Researcher: The target is the cytotoxic translational repressor of a bacterial toxin-antitoxin stability system.

Target sequence: MPAKVPPFKLQFETIFLESYSRLKPTEQKVIDKAVRRLTTNPRHPSLAIHKAKNAEGKYAEGGNDVFIAYASKSLRVTFEYGPKPGMIAFRNCGYHETCERKI

Starting nanobody, the first working design: QVQLQESGGGLVQPGGSLRLSCAASGRTDDIYTVSWFRQAPGKEREFVAVARLGGDVVFYADSVQGRFTVSRDDAKNTVYLQMNSLKPEDTAVYYCAIRTEDSGGGVSLYWGQGTQVTVSA

Every structure and outcome discussed here is computed, not measured, so experiments could show different effects on binding.

Counting sequentially along each chain, the binder's R99 sits in CDR3, where its side chain hydrogen-bonds to the backbone of the target's S21. Verdict on R99Y?

Modeller: Detrimental, by a wide predicted margin. The model can't settle on where this variant sits, so there are no new contacts to read. Tyrosine is uncharged and shaped quite differently from arginine, which probably costs the S21 bond. The working design stays unchanged.

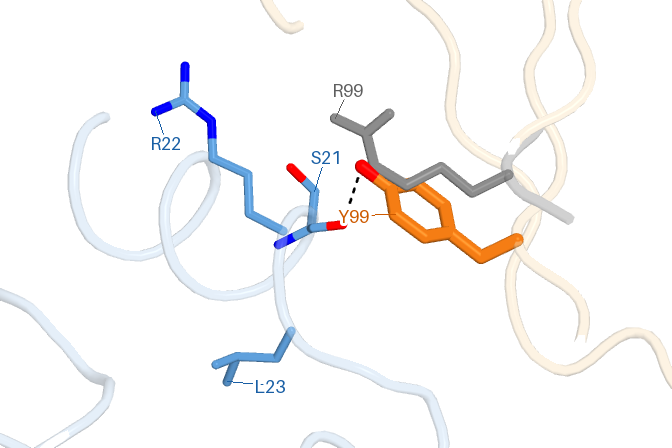
Close-up of R99Y near the target's S21, R22 and L23, with the old side chain in gray, the new one in orange and the target's residues in blue. Here and below, any dashes link polar atoms that lie close in one sampled model; the text follows the consensus of the predictions, so the two can differ.

Researcher: V50, in CDR2, packs against the target's L17, Y20 and S21. What's the binding verdict on V50N?

Modeller: Unfavorable: much weaker predicted binding. Again the placement is too uncertain to give contacts. Asparagine is polar, and it likely suits the greasy surface of L17 and Y20 poorly. V50 stays.

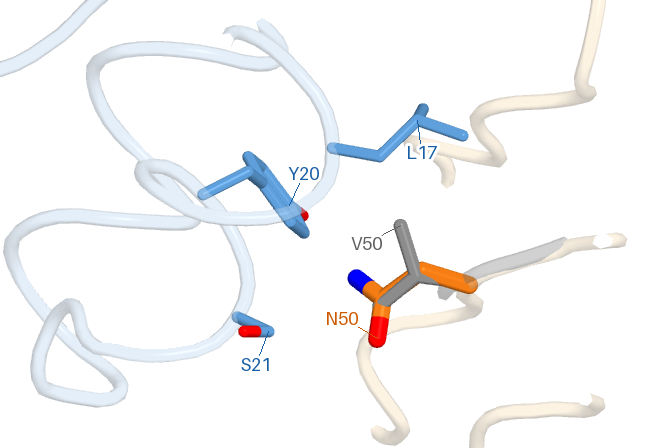
Close-up of V50N, laid onto the earlier design's pose, with the target's L17, Y20 and S21.

Researcher: V50A keeps that position apolar but trims it. May I ask whether this variant binds the target less or more avidly than the working design?

Modeller: Far less avidly, the model predicts, and no reliable docking emerges. Alanine is smaller, so it probably fills too little of the space valine occupies beside L17 and Y20. The mutation is dropped.

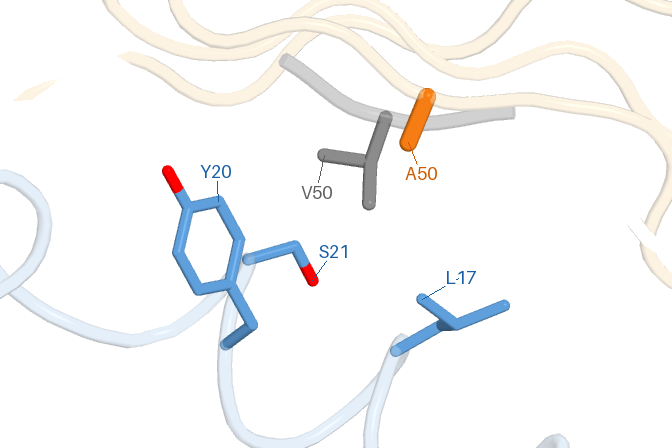
Close-up of V50A with the target's L17, Y20 and S21.

Researcher: Over to CDR1, where Y32 lies against the target's K24, P25 and Q28. Does Y32A render the binder less effective at binding the target?

Modeller: Yes, much less effective by prediction. The complex can't be placed with confidence. Alanine removes the whole aromatic ring, and with it, presumably, most of the contact surface. Y32 remains.

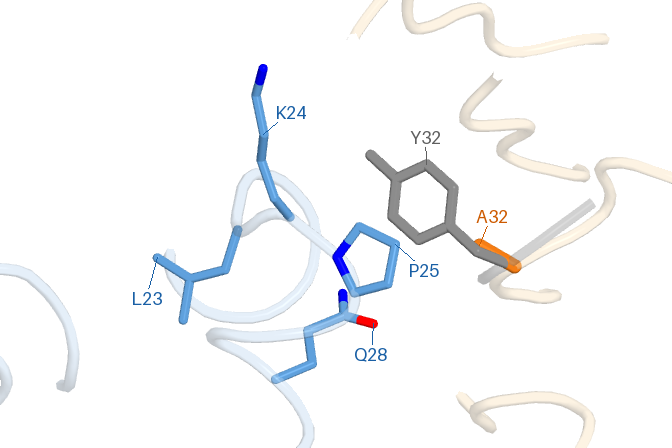
Close-up of Y32A, laid onto the earlier design's pose, with the target's L23, K24, P25 and Q28.

Researcher: F59, in CDR2, sits among the target's F12, F16, Y20 and V35. Consider F59V. Does it raise, lower, or preserve binding to the target?

Modeller: Lowers it, heavily, in the model's estimate, with no dependable pose. Valine is apolar too, but it is smaller and has no ring, so it likely leaves this largely aromatic patch underfilled. The working design keeps F59.

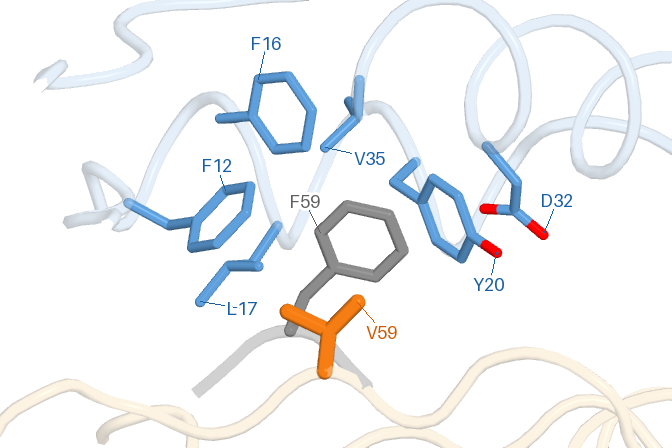
Close-up of F59V with the target's F12, F16, L17, Y20, D32 and V35.

Researcher: Back to Y32 and its contacts with the target's K24, P25 and Q28. Verdict on Y32L, which swaps the ring for a sizeable apolar chain?

Modeller: Detrimental, and the predicted loss is large. The binding position is left unresolved. Since leucine has reasonable bulk, the inference is that greasy volume alone doesn't replace the aromatic ring. Y32 stays.

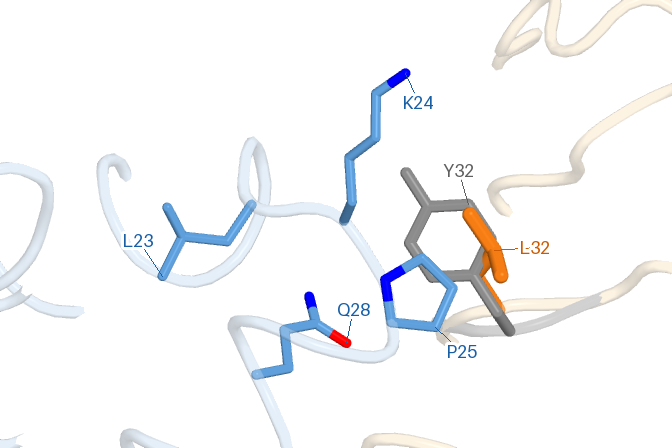
Close-up of Y32L, laid onto the earlier design's pose, with the target's L23, K24, P25 and Q28.

Researcher: Y32I puts a branched apolar chain in the same place, against the same three target residues. What's the binding verdict?

Modeller: Unfavorable: far weaker binding is predicted, again without a trustworthy pose. Isoleucine also lacks a ring, which fits the same inference. This mutation isn't kept either.

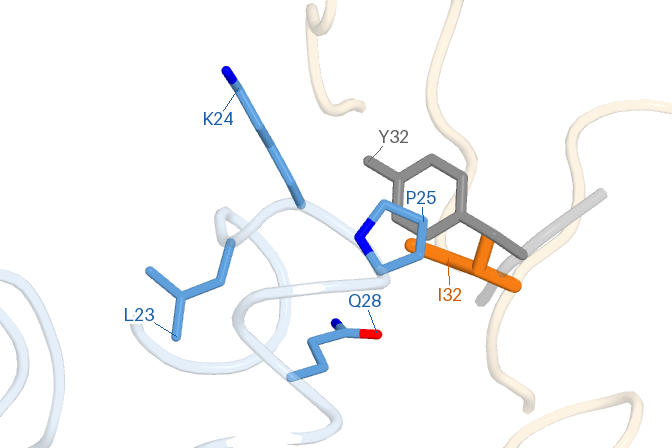
Close-up of Y32I with the target's L23, K24, P25 and Q28.

Researcher: Y32R/R99Y changes two positions together: Y32, on the target's K24, P25 and Q28, and R99, bonded to the backbone of S21. Is this variant less or more avid than the working design?

Modeller: Less avid, by a plain predicted margin, so neither mutation is adopted. The binder shifts on the target. R32's side chain now hydrogen-bonds to the backbone of L23, and Y99 packs on L17, E18 and S21. Elsewhere, T33 loses its hydrogen bond to Q28, and F47 lets go of E18 and S21. Those losses may outweigh the gains, but the pair can't show how much each mutation contributes.

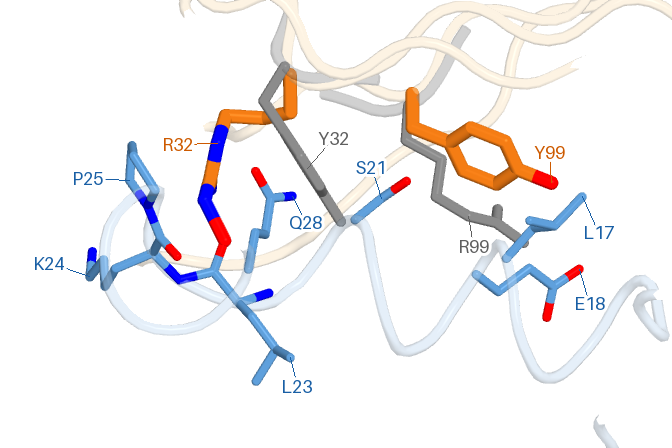
Close-up of Y32R/R99Y, with the old binder laid onto the new pose, and the target's L17, E18, S21, L23, K24, P25 and Q28.

Researcher: R99T swaps the arginine that bonds to S21's backbone for a small polar residue. Does it render the binder less effective at binding the target?

Modeller: Yes, far less effective, according to the prediction, and the pose is not credible enough to interpret. Threonine can hydrogen-bond, but it is much shorter than arginine and probably can't reach as far. R99 is retained.

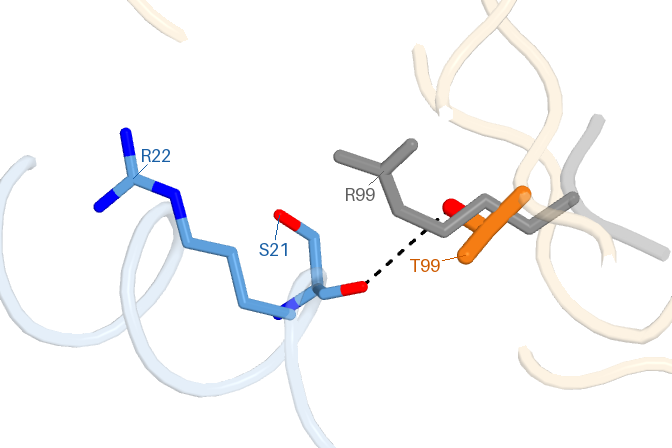
Close-up of R99T with the target's S21 and R22.

Researcher: Consider V107T/L109T, both in CDR3. Neither old residue has a steady contact with the target. Does the variant raise, lower, or preserve binding?

Modeller: Raises it, the model predicts, so both mutations join the working design. Neither threonine gains a steady contact. The one new feature is elsewhere: Y32's side chain hydrogen-bonds to the backbone of the target's L23. The contacts don't really explain the gain, and the two mutations aren't separated.

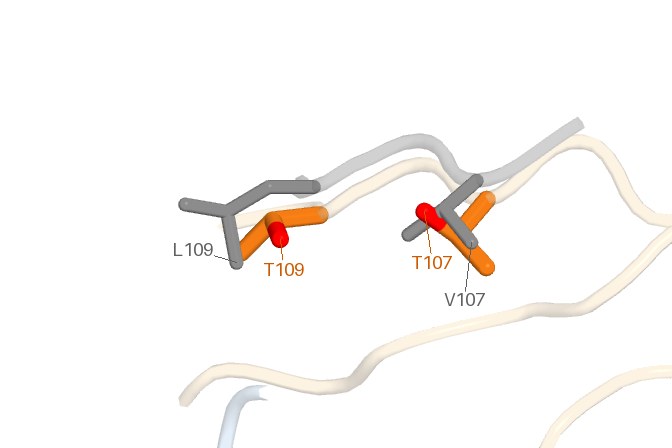
Close-up of V107T/L109T, where no target residue is close enough to be drawn.

Researcher: In CDR2, R52 packs on the target's Q28 and K29 and forms a salt bridge with D32. Verdict on R52N?

Modeller: Detrimental, by a clear predicted margin. N52 still packs on Q28 and K29 and picks up hydrogen bonds to Q28, Y20 and the backbone of P25. Being uncharged, though, it can't form the salt bridge with D32, and that is the likely cost. Y32 also loses its bond to L23. R52 stays.

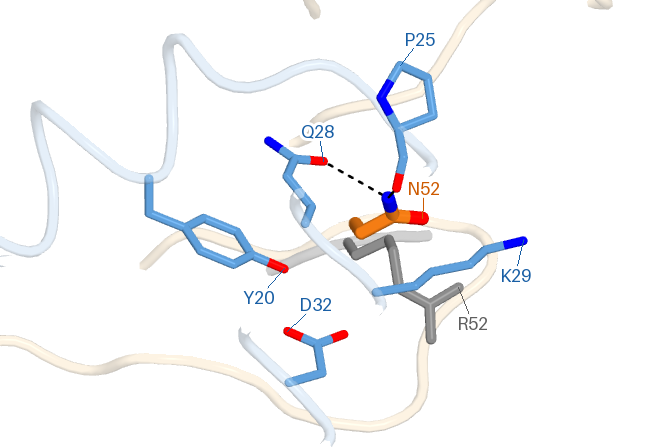
Close-up of R52N with the target's Y20, P25, Q28, K29 and D32.

Researcher: T33, in CDR1, hydrogen-bonds to the target's Q28. What's the binding verdict on T33Q?

Modeller: Favorable: stronger predicted binding, and Q33 enters the working design. It keeps the bond to Q28 and also packs on S21, probably because glutamine is longer while still polar and neutral. This comes even though Y32 gives up its bond to L23 and its contact with K24.

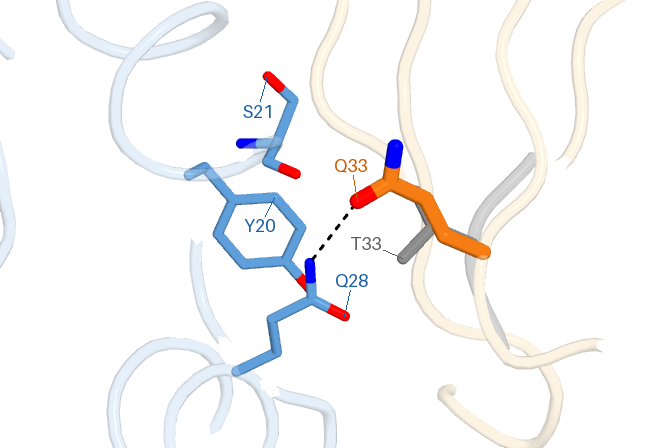
Close-up of T33Q with the target's Y20, S21 and Q28.

Researcher: R52Y replaces the arginine that packs on the target's Q28 and K29 and pairs with D32. Does the variant bind less or more avidly than the working design?

Modeller: Much less avidly, by the model's reckoning, and it finds no firm placement. Tyrosine has size but no positive charge to offer D32, a plausible reason for the loss. The arginine is kept.

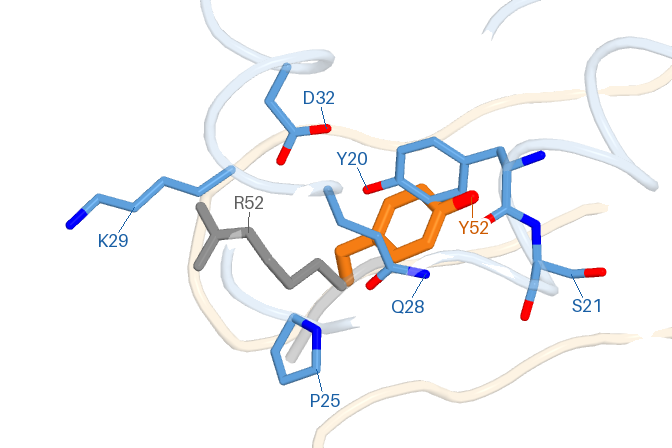
Close-up of R52Y, laid onto the earlier design's pose, with the target's Y20, S21, P25, Q28, K29 and D32.

Researcher: F59 now touches the target's F12, F16, L17, Y20 and V35. Does F59W, a larger aromatic, render the binder less effective?

Modeller: Yes, it is predicted to be less effective, though the drop is smaller than with F59V. W59 holds F12, Y20 and V35 but loses F16 and L17, and V50 loses L17 as well. New hydrogen bonds from Y32 and Q33 to the backbones of L23 and S21 don't make up for it. Tryptophan may simply be too big here. F59 stays.

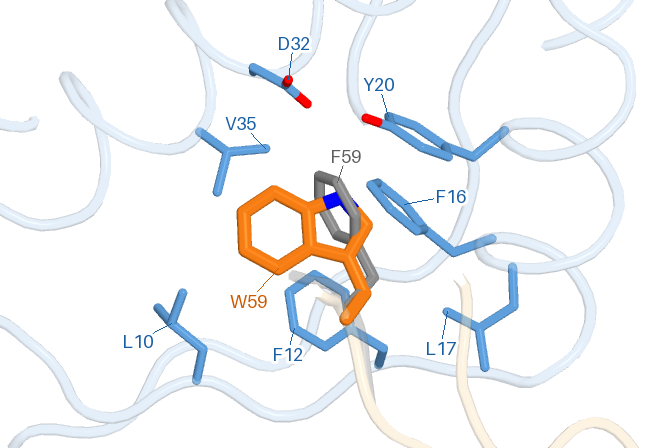
Close-up of F59W with the target's L10, F12, F16, L17, Y20, D32 and V35.

Researcher: Consider Q33E/G104S. Q33 packs on the target's S21 and hydrogen-bonds to Q28, while G104, in CDR3, has no steady contact. Does the pair raise, lower, or preserve binding?

Modeller: Lowers it, by a large predicted amount, with the binder's position left unclear. Glutamate brings a negative charge that neither S21 nor Q28 can balance, which may hurt, but G104S could equally be responsible. Both are left out.

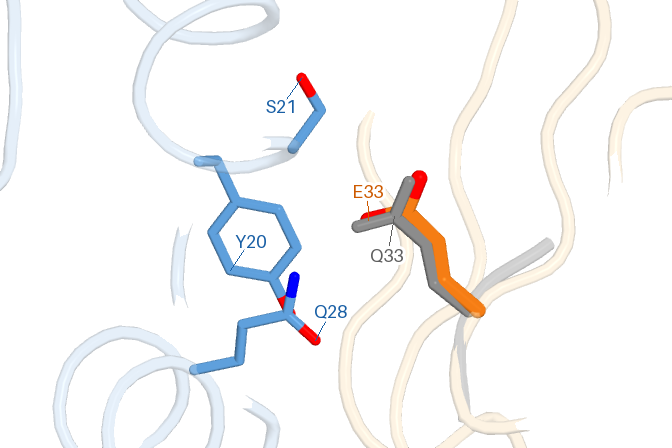
Close-up of Q33E, laid onto the earlier design's pose, with the target's Y20, S21 and Q28.

Researcher: R99 still bonds to the backbone of the target's S21. Verdict on R99S?

Modeller: Detrimental, with a large predicted loss. This time there is a pose to read: S99 has no steady contact with the target, V50 loses L17, and D56 loses its salt bridge with R36. Serine is probably too short to stand in for arginine. The working design is unchanged.

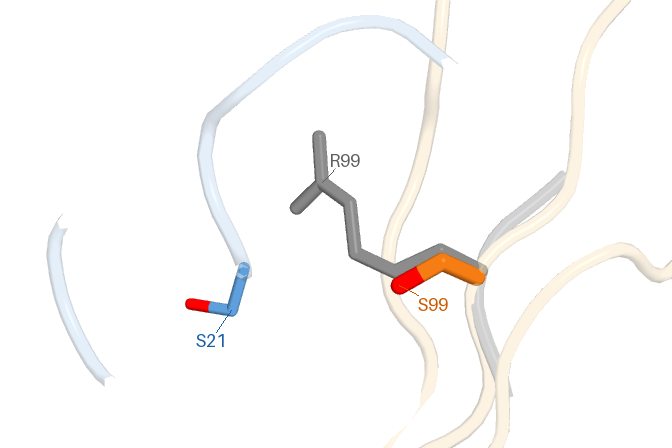
Close-up of R99S with the target's S21.

Researcher: R52K keeps the positive charge at the position that packs on the target's Q28 and K29 and pairs with D32. What's the binding verdict?

Modeller: Unfavorable: much weaker binding is expected. K52 keeps the salt bridge with D32 and packs on Q28 and Y20, but it loses K29, and D56 loses its salt bridge with R36. New contacts from Y32, Q33 and R99 don't rescue it. Charge alone seems insufficient, perhaps because lysine lacks arginine's broad, flat end group. R52 stays.

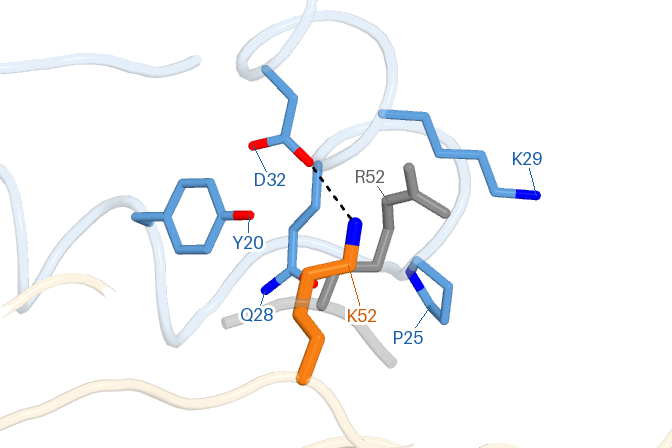
Close-up of R52K with the target's Y20, P25, Q28, K29 and D32.

Researcher: T107 now packs on the target's K24. Is the T107Y variant less or more avid than the working design?

Modeller: About equally avid, as modelled. Y107 packs on P25 instead of K24, while E101 loses its own contact with P25. One contact appears to replace another, so T107 is kept.

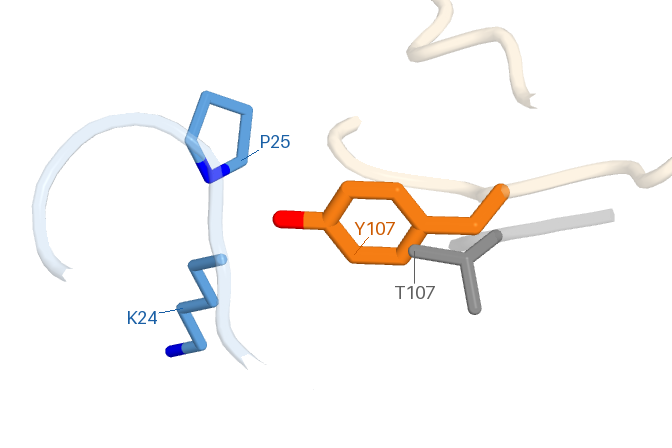
Close-up of T107Y with the target's K24 and P25.

Researcher: V57, in CDR2, packs on the target's D32 and R36. Does V57I render the binder less effective at binding the target?

Modeller: No, more effective, by prediction, and I57 is carried forward. It keeps D32 and R36 and adds V35, as a slightly larger apolar side chain plausibly would. Next to it, D56 gains a hydrogen bond from its backbone to R36.

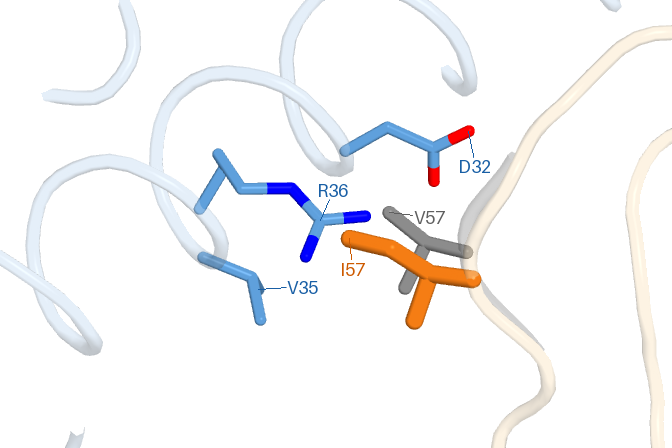
Close-up of V57I with the target's D32, V35 and R36.

Researcher: Where does that leave the best design?

Modeller: The overall best is this last working design, which combines T33Q, V57I, V107T and L109T. It is predicted to bind far better than the starting nanobody.

Final sequence: QVQLQESGGGLVQPGGSLRLSCAASGRTDDIYQVSWFRQAPGKEREFVAVARLGGDIVFYADSVQGRFTVSRDDAKNTVYLQMNSLKPEDTAVYYCAIRTEDSGGGTSTYWGQGTQVTVSA

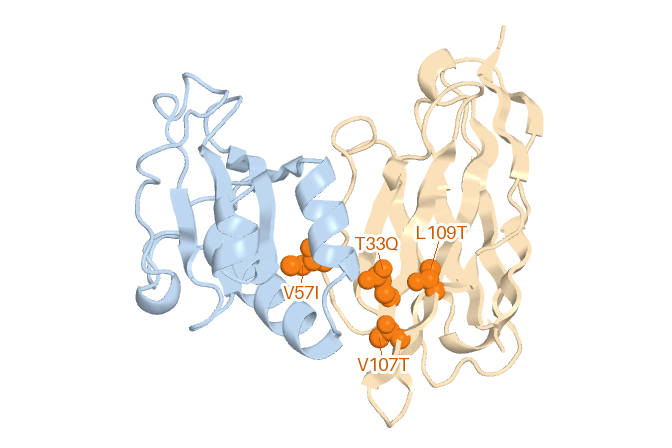
The whole final complex, with the target in pale blue, the binder in pale orange and the side chains that differ from the start as orange spheres.

Researcher: So what does this target want from a binder?

Modeller: The predictions favor a greasy center with polar and charged contacts around it. Position 59 wants phenylalanine against F12, F16, L17, Y20 and V35: valine does much worse, and tryptophan also loses ground. Position 50 wants valine's apolar bulk, neither trimmed to alanine nor made polar. Position 57 favors isoleucine over valine.

Researcher: And around that center?

Modeller: Position 32 wants tyrosine's ring against P25 and Q28, as alanine, leucine and isoleucine all fare badly. Arginine there was tried only alongside R99Y. Position 52 wants arginine, which combines packing on Q28 and K29 with the D32 salt bridge; asparagine, tyrosine and lysine each fall short. Position 99 also wants arginine, for the backbone of S21, and tyrosine, threonine and serine are all poor substitutes. At position 33, a long, neutral glutamine beats threonine. Glutamate looks risky, though its only trial included G104S.

Researcher: What about the rest of CDR3?

Modeller: Threonines at 107 and 109 are favored as a pair, for reasons the contacts leave open, and 107 tolerates tyrosine. The main things to avoid are shortening the two arginines, removing the rings at 32 and 59, and putting a polar side chain at 50.